# Designing a minibinder for a STAS/SEC14 domain protein

The target is a STAS/SEC14 domain-containing protein from Xanthomonadaceae.

Target sequence: MIETLASPPHVAAYRFTGQLTGEDYDACIADLETRLARFPRIAVLSDLSDMQGVSLEAVGKDLRYAASKLGEFGRFARAAIVTDKRWLVAATEFAGHLLPNTEVRTFAQDGRALALAWAAELDPHAPAA

Starting binder sequence: NRELIEFLAYAAYNIAVAIEFNRENRDEDDDGGGYSPPVIEYLESLLRIIIRALAELLRRRSQ

The two are predicted to dock like this:
């Protein structure tokens, strides 16, 4: 299940709970695309603290979407991941080192407000690098 | 090939995360949300291929 969180327009903020379905992913992409249509750069906040799994359909859709954004990853200027899971923090930090145009940070479950504030500090009208 | 490195890193991350959530949250009473053994084998095989490709691309850029 996916919930869109209250956020400034240049911040795409979502809370995932239970199993992430293909339909959940479609809703997320639709919202992301409305924000990308308005701003050259956006921040994304993903609260994964209550997520339990990802359907194979959602994985496939995610990979296809990422392939469609080849060369445009810099438009995702900040990524905030909310989790208390140490393995997820480690995986996120590793992947973040390979994304030179995206600032990636993790936040504890009780730090979601800090994650949102950090994401919102992005100037969405600054040019992509 | 920076763009390809970014894509492969993202792909590896999401596949690894999906596998680990499945492992962590398996429940024999809730078989509708878990991966079957063939799906796990497929995802792990795909992950190894992506990691190998990523390692080679990173090696080439360091030379």
């Amino acid at each position: 299940m996916i919930e869109t969180l209250a956020s400034p327009p240049h911040v795409a903020a979502y809370r995932f709970t239970g199993q992430l379905t293909g339909e959940d992913y479609d809703a997320c992409i639709a919202d992301l695309e409305t924000r990308l249509a308005r701003f050259p750069r956006i921040a994304v906040l993903s609260d994964l603290s209550d997520m339990q799994g990802v359907s194979l359909e959602a994985v496939g859709k995610d990979l296809r979407y990422a392939a469609s954004k080849l060369g445009e990853f810099g438009r995702f200027a900040r990524a905030a991941i909310v989790t208390d899971k140490r393995w997820l923090v480690a995986a996120t930090e590793f992947a973040g080192h390979l994304l030179p145009n995206t600032e990636v940070r993790t936040f504890a479950q009780d730090g979601r407000a800090l994650a949102l504030a950090w994401a919102a500090e992005l100037d969405p009208h600054a040019p992509a690098a | 090939n920076r763009e390809l490195i970014e894509f492969l890193a993202y792909a590896a991350y999401n596949i690894a995360v999906a596998i680990e959530f499945n492992r962590e949250n398996r429940d024999e009473d809730d078989d509708g949300g878990g991966y079957s053994p063939p799906v796990i084998e497929y995802l792990e095989s795909l992950l190894r291929i992506i990691i190998r490709a990523l390692a080679e691309l990173l090696r080439r850029r360091s030379q």

Every structure and outcome here is a computed view of the interface, and none is a laboratory measurement.

## 1. Candidate R2Q + F7Y

What does R2Q + F7Y, early in the binder's first helix, do to the starting design?

Result: Predicted binding is improved, and this candidate becomes the incumbent, the design that further swaps build on. Binder Y7 keeps the old ring's contacts with target A66, A67 and L70, while its hydroxyl adds a hydrogen bond to the backbone of target L63. Binder Q2 settles against target P100, which the arginine only grazes. Either swap could account for the gain.

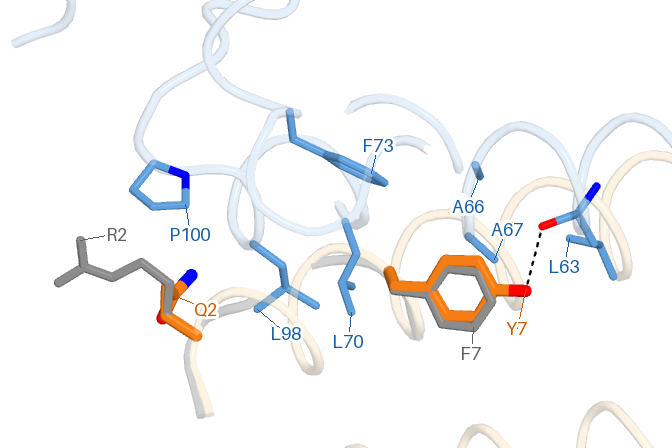
F7Y + R2Q near target L63, A66, A67, L70 and P100, with old side chains gray, new ones orange and target residues blue. Dashes in these pictures mark polar contacts in a single prediction; the text follows the consensus of the predictions, so the two can differ.

## 2. Candidate A11F + E20V

How does a more hydrophobic first helix, with A11F + E20V, compare?

Result: The pair is expected to hurt. Binder F11 reaches target L63, but binder I15 loses that same leucine and binder Y10 leaves target F73. Binder V20 lies against target W87, as the glutamate does. The new ring may simply displace its neighbors.

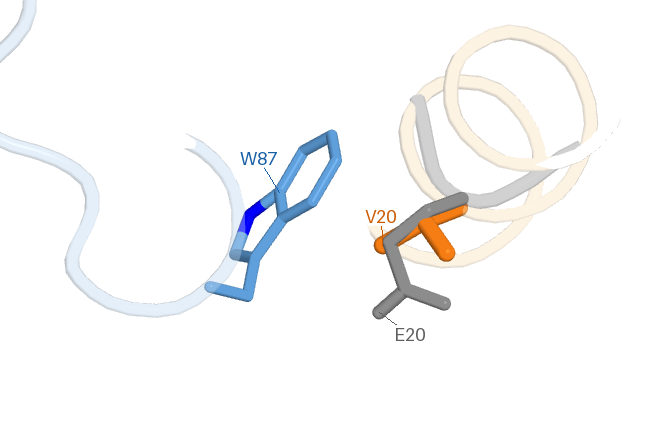
E20V beside target W87.

## 3. Candidate E24W + Y35L

What follows from E24W + Y35L, in the binder's first helix and loop?

Result: Predicted binding is reduced. Binder E24 forms a salt bridge with target K85 and a hydrogen bond with target W87, whereas W24 finds no lasting partner. Binder L35 trades the tyrosine's bond to the target V54 backbone for contact with target S55 and L56. A new bond from the binder G33 backbone to target Q19 apparently cannot repay these polar losses.

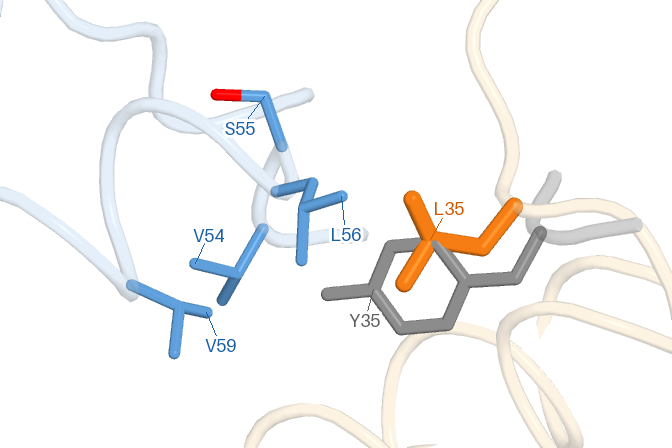
Y35L beside target V54, S55, L56 and V59.

## 4. Candidate A18K + E20L

Does A18K + E20L change the picture?

Result: It is predicted to be severely damaging. Binder K18 extends onto target V54 and V59, which alanine hardly reaches, plausibly putting a charge on a nonpolar patch. Binder L20 retains contact with target W87, while binder F21 slips off target G53.

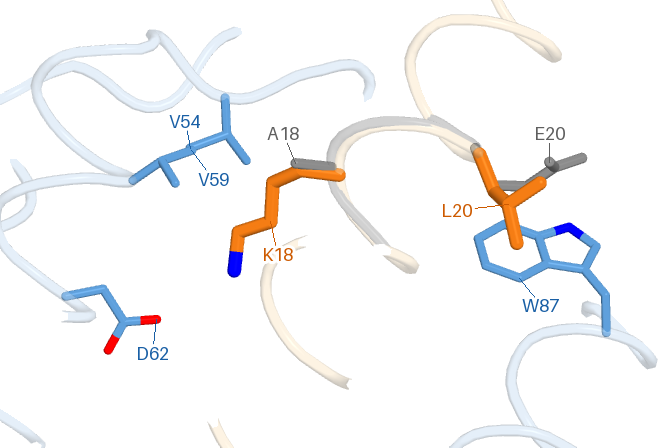
A18K + E20L with target V54, V59, D62 and W87.

## 5. Candidate E6V + Y10F + I15Y + E20M

How does the binder fare with E6V + Y10F + I15Y + E20M?

Result: Predicted binding is sharply reduced. Without its hydroxyl, binder F10 still sits against target D62 but cannot hydrogen-bond to it, which may leave that carboxylate poorly satisfied. Binder V6 gives up target P100, and binder Y7 loses target L70. Binder Y15 adds target V59, and binder M20 stays on target W87. The blame cannot be assigned to any one swap.

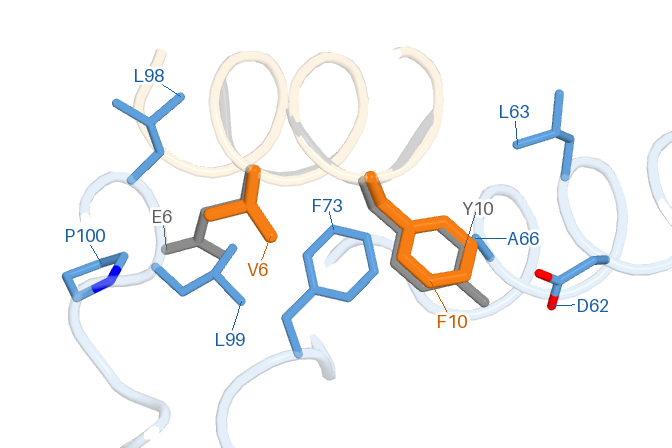
E6V + Y10F with target D62, A66, F73, L99 and P100.

## 6. Candidate E3P + Y35W

What is the effect of E3P + Y35W?

Result: These swaps are expected to hurt. Binder P3 preserves the contacts with target L70 and G71. Binder W35 rests on target L56 but drops the bond to the target V54 backbone, which binder N22 picks up. Binder L43 loses target L56, suggesting that the larger ring competes for it.

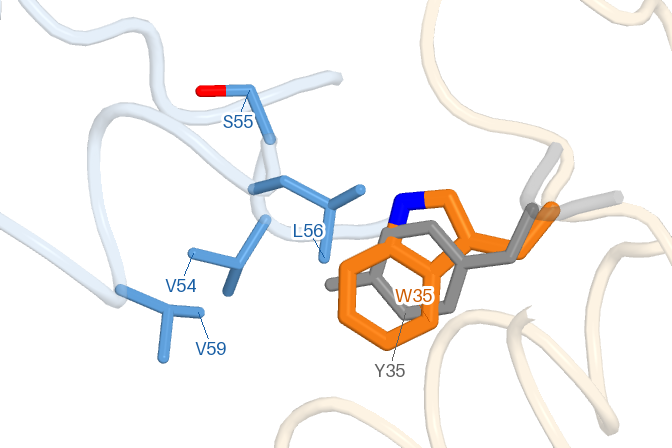
Y35W next to target V54, S55, L56 and V59.

## 7. Candidate Y13R + F21L

What happens when Y13R + F21L replaces two aromatic side chains?

Result: Predicted binding is greatly reduced. Binder Y13 lies across target L88, A91, T92 and A95 and hydrogen-bonds to T92; arginine keeps only A95, and its charge probably suits this largely nonpolar surface poorly. Binder L21 holds target M51, Q52, G53 and W87 but no longer reaches K85 or L88. Binder Y7 also loses its backbone bond to target L63.

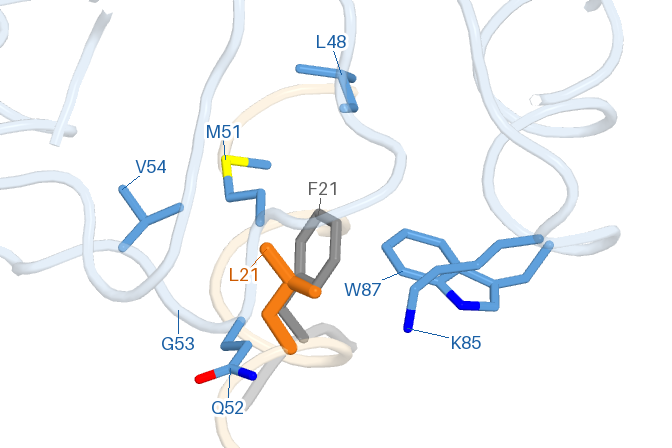
F21L among target M51, Q52, G53, K85 and W87.

## 8. Candidate Q2L + E3R + L4Y + I15A

How does Q2L + E3R + L4Y + I15A, mostly at the binder's N-terminus, turn out?

Result: The set is expected to hurt badly. Binder L2 and R3 keep their predecessors' contacts with target P100, L70 and G71, and binder Y4 gains L70. Binder A15, however, is too short for target L63. Contacts with target G53, L56 and L98 are lost elsewhere, hinting at a looser fit overall.

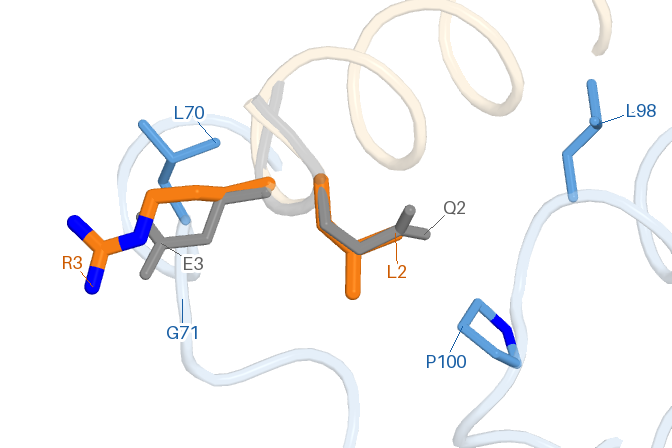
E3R + Q2L near target L70, G71, L98 and P100.

## 9. Candidate F21R + N25S

What does the target make of F21R + N25S?

Result: The combination is predicted to be highly damaging. Binder R21 hydrogen-bonds to the target M51 backbone, but abandons most of the phenylalanine's contacts and brings a positive charge near target K85. Binder S25 loses the asparagine's bond to the target Q52 backbone. The binder shifts on the target, perhaps partly through charge repulsion.

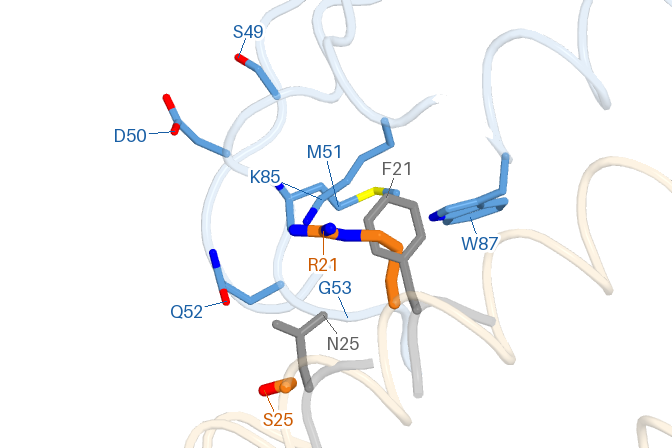
F21R + N25S with target M51, Q52, K85 and W87.

## 10. Candidate Y13F + E24A

Where does Y13F + E24A stand against the incumbent?

Result: Predicted binding is reduced. Binder F13 covers the same target residues as tyrosine without the bond to target T92, and binder A24 forfeits the links to target K85 and W87. Binder V17 and F21 both come away from target L88. The missing polar groups may help seat the helix, though their effects cannot be separated here.

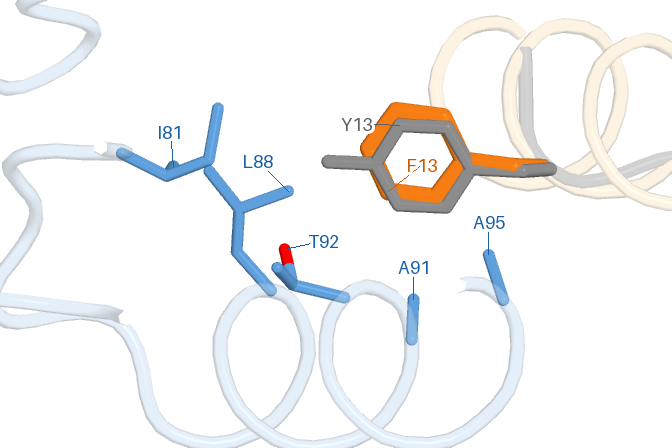
Y13F against target L88, A91, T92 and A95.

## 11. Candidate Y7P + Y13V + N25S + V39I

What comes of Y7P + Y13V + N25S + V39I, spread over both binder helices?

Result: This candidate is predicted to be damaging. Binder P7, V13 and S25 lose the hydrogen bonds to target L63, T92 and Q52, respectively, and V13 reaches only target A91 and A95. Proline lacks a backbone NH and may also disturb the helix. Binder I39 meets target L56 much as valine does.

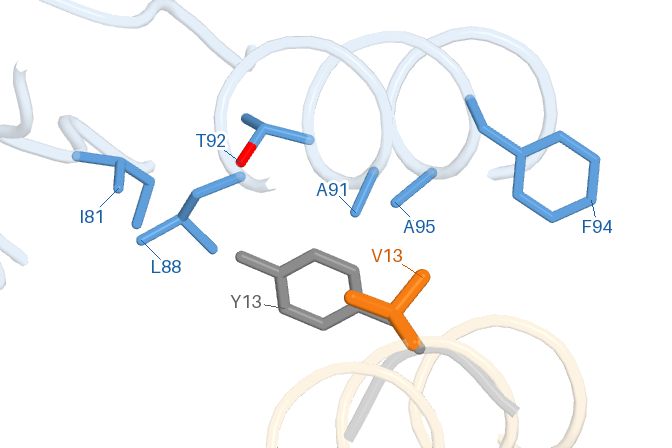
Y13V facing target L88, A91, T92 and A95.

## 12. Candidate N25H + L43V

How much does N25H + L43V matter?

Result: Predicted binding is strongly reduced. Binder H25 only brushes target Q52 and makes no bond to its backbone, while the shorter binder V43 nearly loses target L56. Histidine can form hydrogen bonds, so asparagine's particular reach and geometry may be what counts.

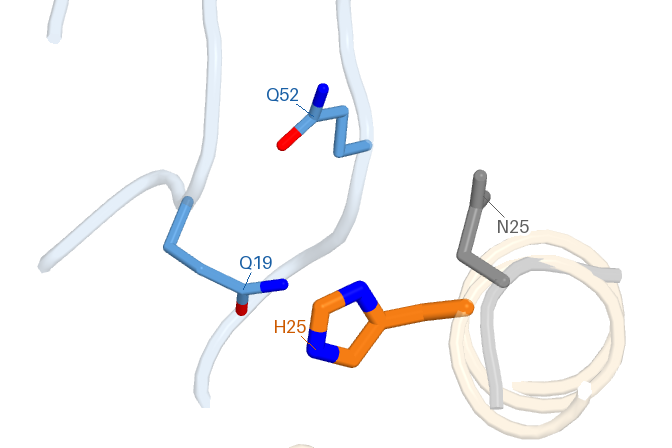
N25H near target Q19 and Q52.

## 13. Candidate L4M + A11M + Y13L + N25T

Which way does L4M + A11M + Y13L + N25T move the prediction?

Result: The swaps are expected to hurt. Binder L13 loses target L88 and T92, binder T25 touches target Q52 without bonding to it, and binder M4 has no stable partner. There are gains, with binder M11 meeting target L63 and binder Q2 and L54 engaging target L98, but they seem not to offset the losses.

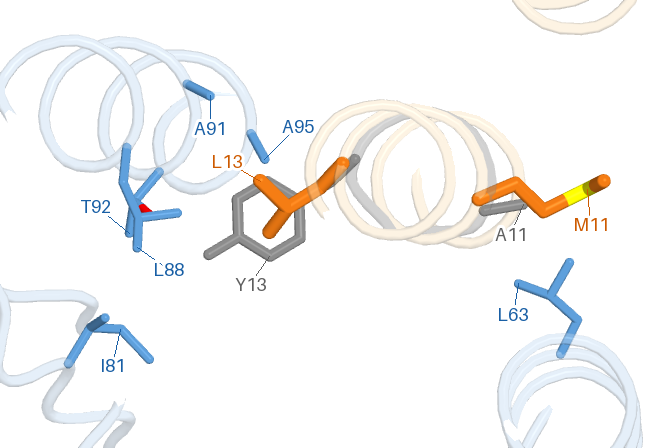
Y13L + A11M with target L63, L88, A91, T92 and A95.

## 14. Candidate E6Q + Y7F + E20I + L58Y

What about E6Q + Y7F + E20I + L58Y, which restores the binder's original residue at position 7?

Result: It is predicted to be very damaging. Binder F7 gives up the bond to the target L63 backbone and touches target F73, which binder Y10 loses. Binder Q6, I20 and Y58 keep the existing partners. These modest contact changes do not explain so large a drop.

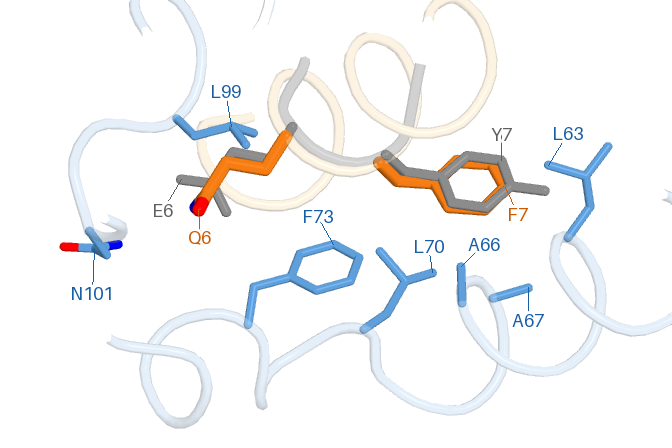
Y7F + E6Q with target L63, A66, A67, L70, F73 and L99.

## 15. Candidate A18Y + N25D

How does the interface respond to A18Y + N25D?

Result: Predicted binding is heavily reduced. Binder Y18 presses on target V54 and V59, where there may be little room for a ring. Binder D25 resembles asparagine in shape but lacks its amide donor, a likely reason the bond to the target Q52 backbone disappears.

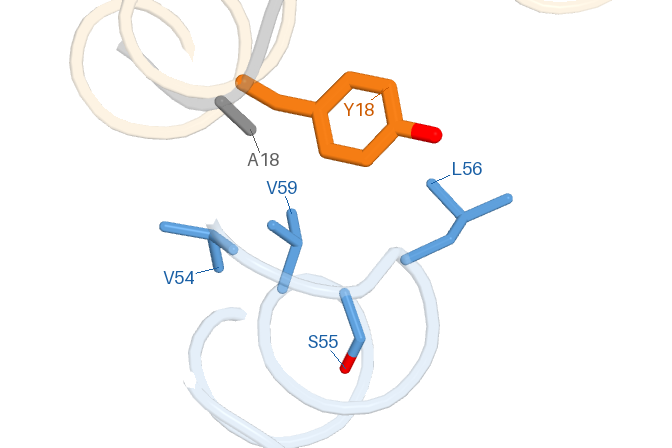
A18Y beside target V54, S55, L56 and V59.

## 16. Candidate V17T + L43I

What do the size-preserving swaps V17T + L43I do?

Result: They are expected to hurt a great deal. Binder T17 still meets target W87 and L88, but placing a hydroxyl against these hydrophobic side chains probably carries a desolvation cost. Binder I43, branched closer to the backbone than leucine, scarcely reaches target L56.

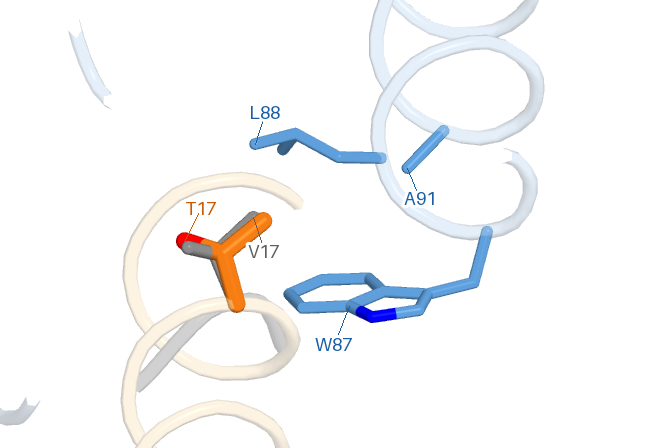
V17T against target W87, L88 and A91.

## 17. Candidate N14S + I15L + F21L + E28R

How does N14S + I15L + F21L + E28R compare with the incumbent?

Result: The set is predicted to be advantageous, and all four swaps pass into the new incumbent. Binder S14 hydrogen-bonds to target D62, which N14 only skims in the previous incumbent. Binder L15 eases away from target L63, and binder R28 just grazes target Q52. Binder L21 again keeps target M51, Q52, G53 and W87 while losing K85 and L88.

The serine's bond is a plausible source of the gain, though nothing isolates it. Since F21L also appears in candidate 7, the large drop there now points more toward Y13R.

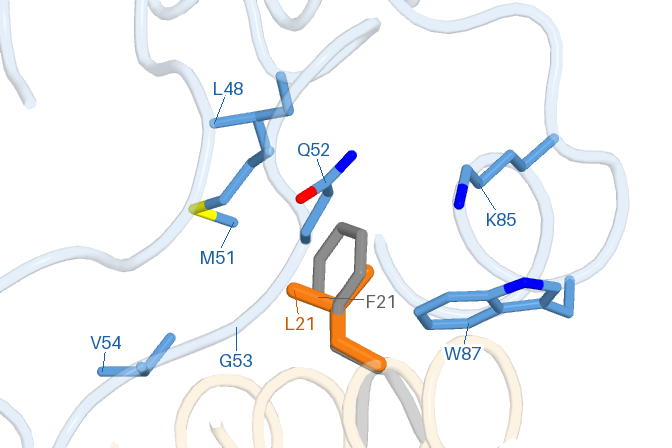
F21L with target M51, Q52, G53, K85 and W87.

## 18. Candidate E20G + Y35W

On this new background, what does E20G + Y35W bring?

Result: Predicted binding is reduced. Binder G20 nearly loses target W87, and glycine tends to destabilize helices. Binder W35 keeps the bond to the target V54 backbone this time and adds target L56 and V59, while binder V17 moves from target W87 to L88. The extra loop contacts are apparently not enough.

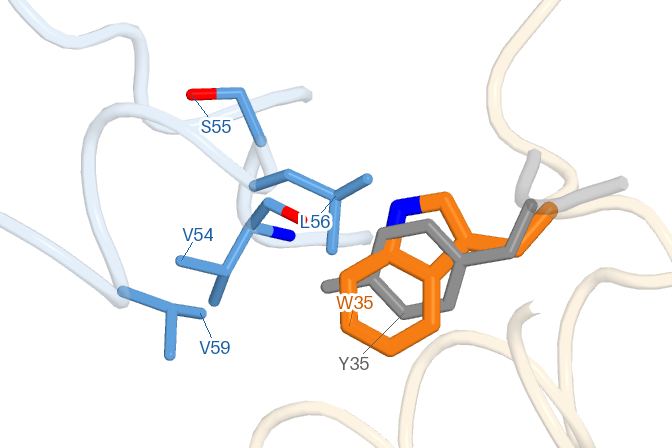
Y35W alongside target V54, S55, L56 and V59.

## 19. Candidate G32S + Y35W

What if the swaps stay within the binder's loop, as in G32S + Y35W?

Result: This pair is expected to hurt, so the incumbent stands. Binder position 32 makes no lasting target contact with either residue. Binder W35 lies on target L56 and V59 but loses the backbone bond to target V54. Tryptophan accompanies a drop both with and without that bond, so its bulk may be the problem, although its partner swaps could also contribute.

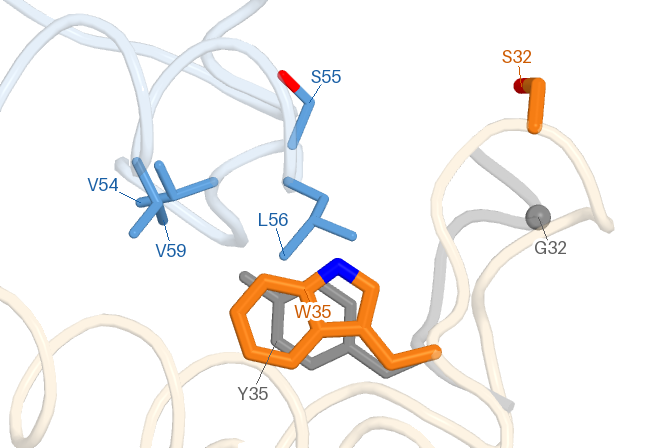
Y35W + G32S with target V54, S55, L56 and V59.

## The final design and what this target wants

The best design overall is candidate 17, which carries R2Q + F7Y + N14S + I15L + F21L + E28R. Its predicted binding is improved over the start, and its interface is modelled with confidence.

Final binder sequence: NQELIEYLAYAAYSLAVAIELNRENRDRDDDGGGYSPPVIEYLESLLRIIIRALAELLRRRSQ

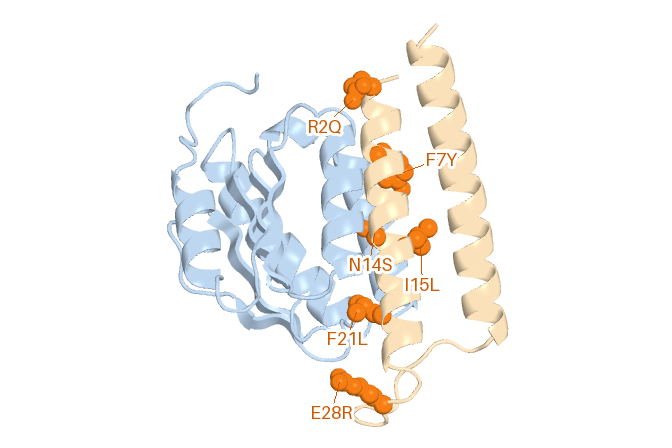
The whole final complex, with the target pale blue, the binder pale orange and side chains that differ from the start as orange spheres.

The predictions favor a long first helix that covers the target's hydrophobic surface while satisfying the polar groups scattered across it. Because every candidate combines swaps, the preferences at single positions are inferences. Tyrosine is favored at binder positions 7, 10 and 13, where the rings cover nonpolar surface and the hydroxyls can bond to the target's L63 backbone, D62 and T92, respectively. Serine at binder position 14 gives target D62 another partner.

Farther along, the predictions favor a nonpolar binder V17 against target W87, a small binder A18 by target V54, and leucine or phenylalanine at binder position 21 between target M51 and W87. Binder E24 supplies a negative charge for target K85, and binder N25 an amide for the target Q52 backbone. Every candidate replacing binder E20 fares worse, though contacts alone do not show why. Outside this helix, binder Y35 bonds to the target V54 backbone, binder V39 and L43 cover target L56, and binder L54 and L58 cover target L98.

The predictions disfavor positive charges at binder positions 13, 18 and 21, extra bulk at 11, 18 and 35, a polar group at 17, and beta-branched residues at 43. Above all, they disfavor giving up well-placed hydrogen bonds merely to add hydrophobic contact.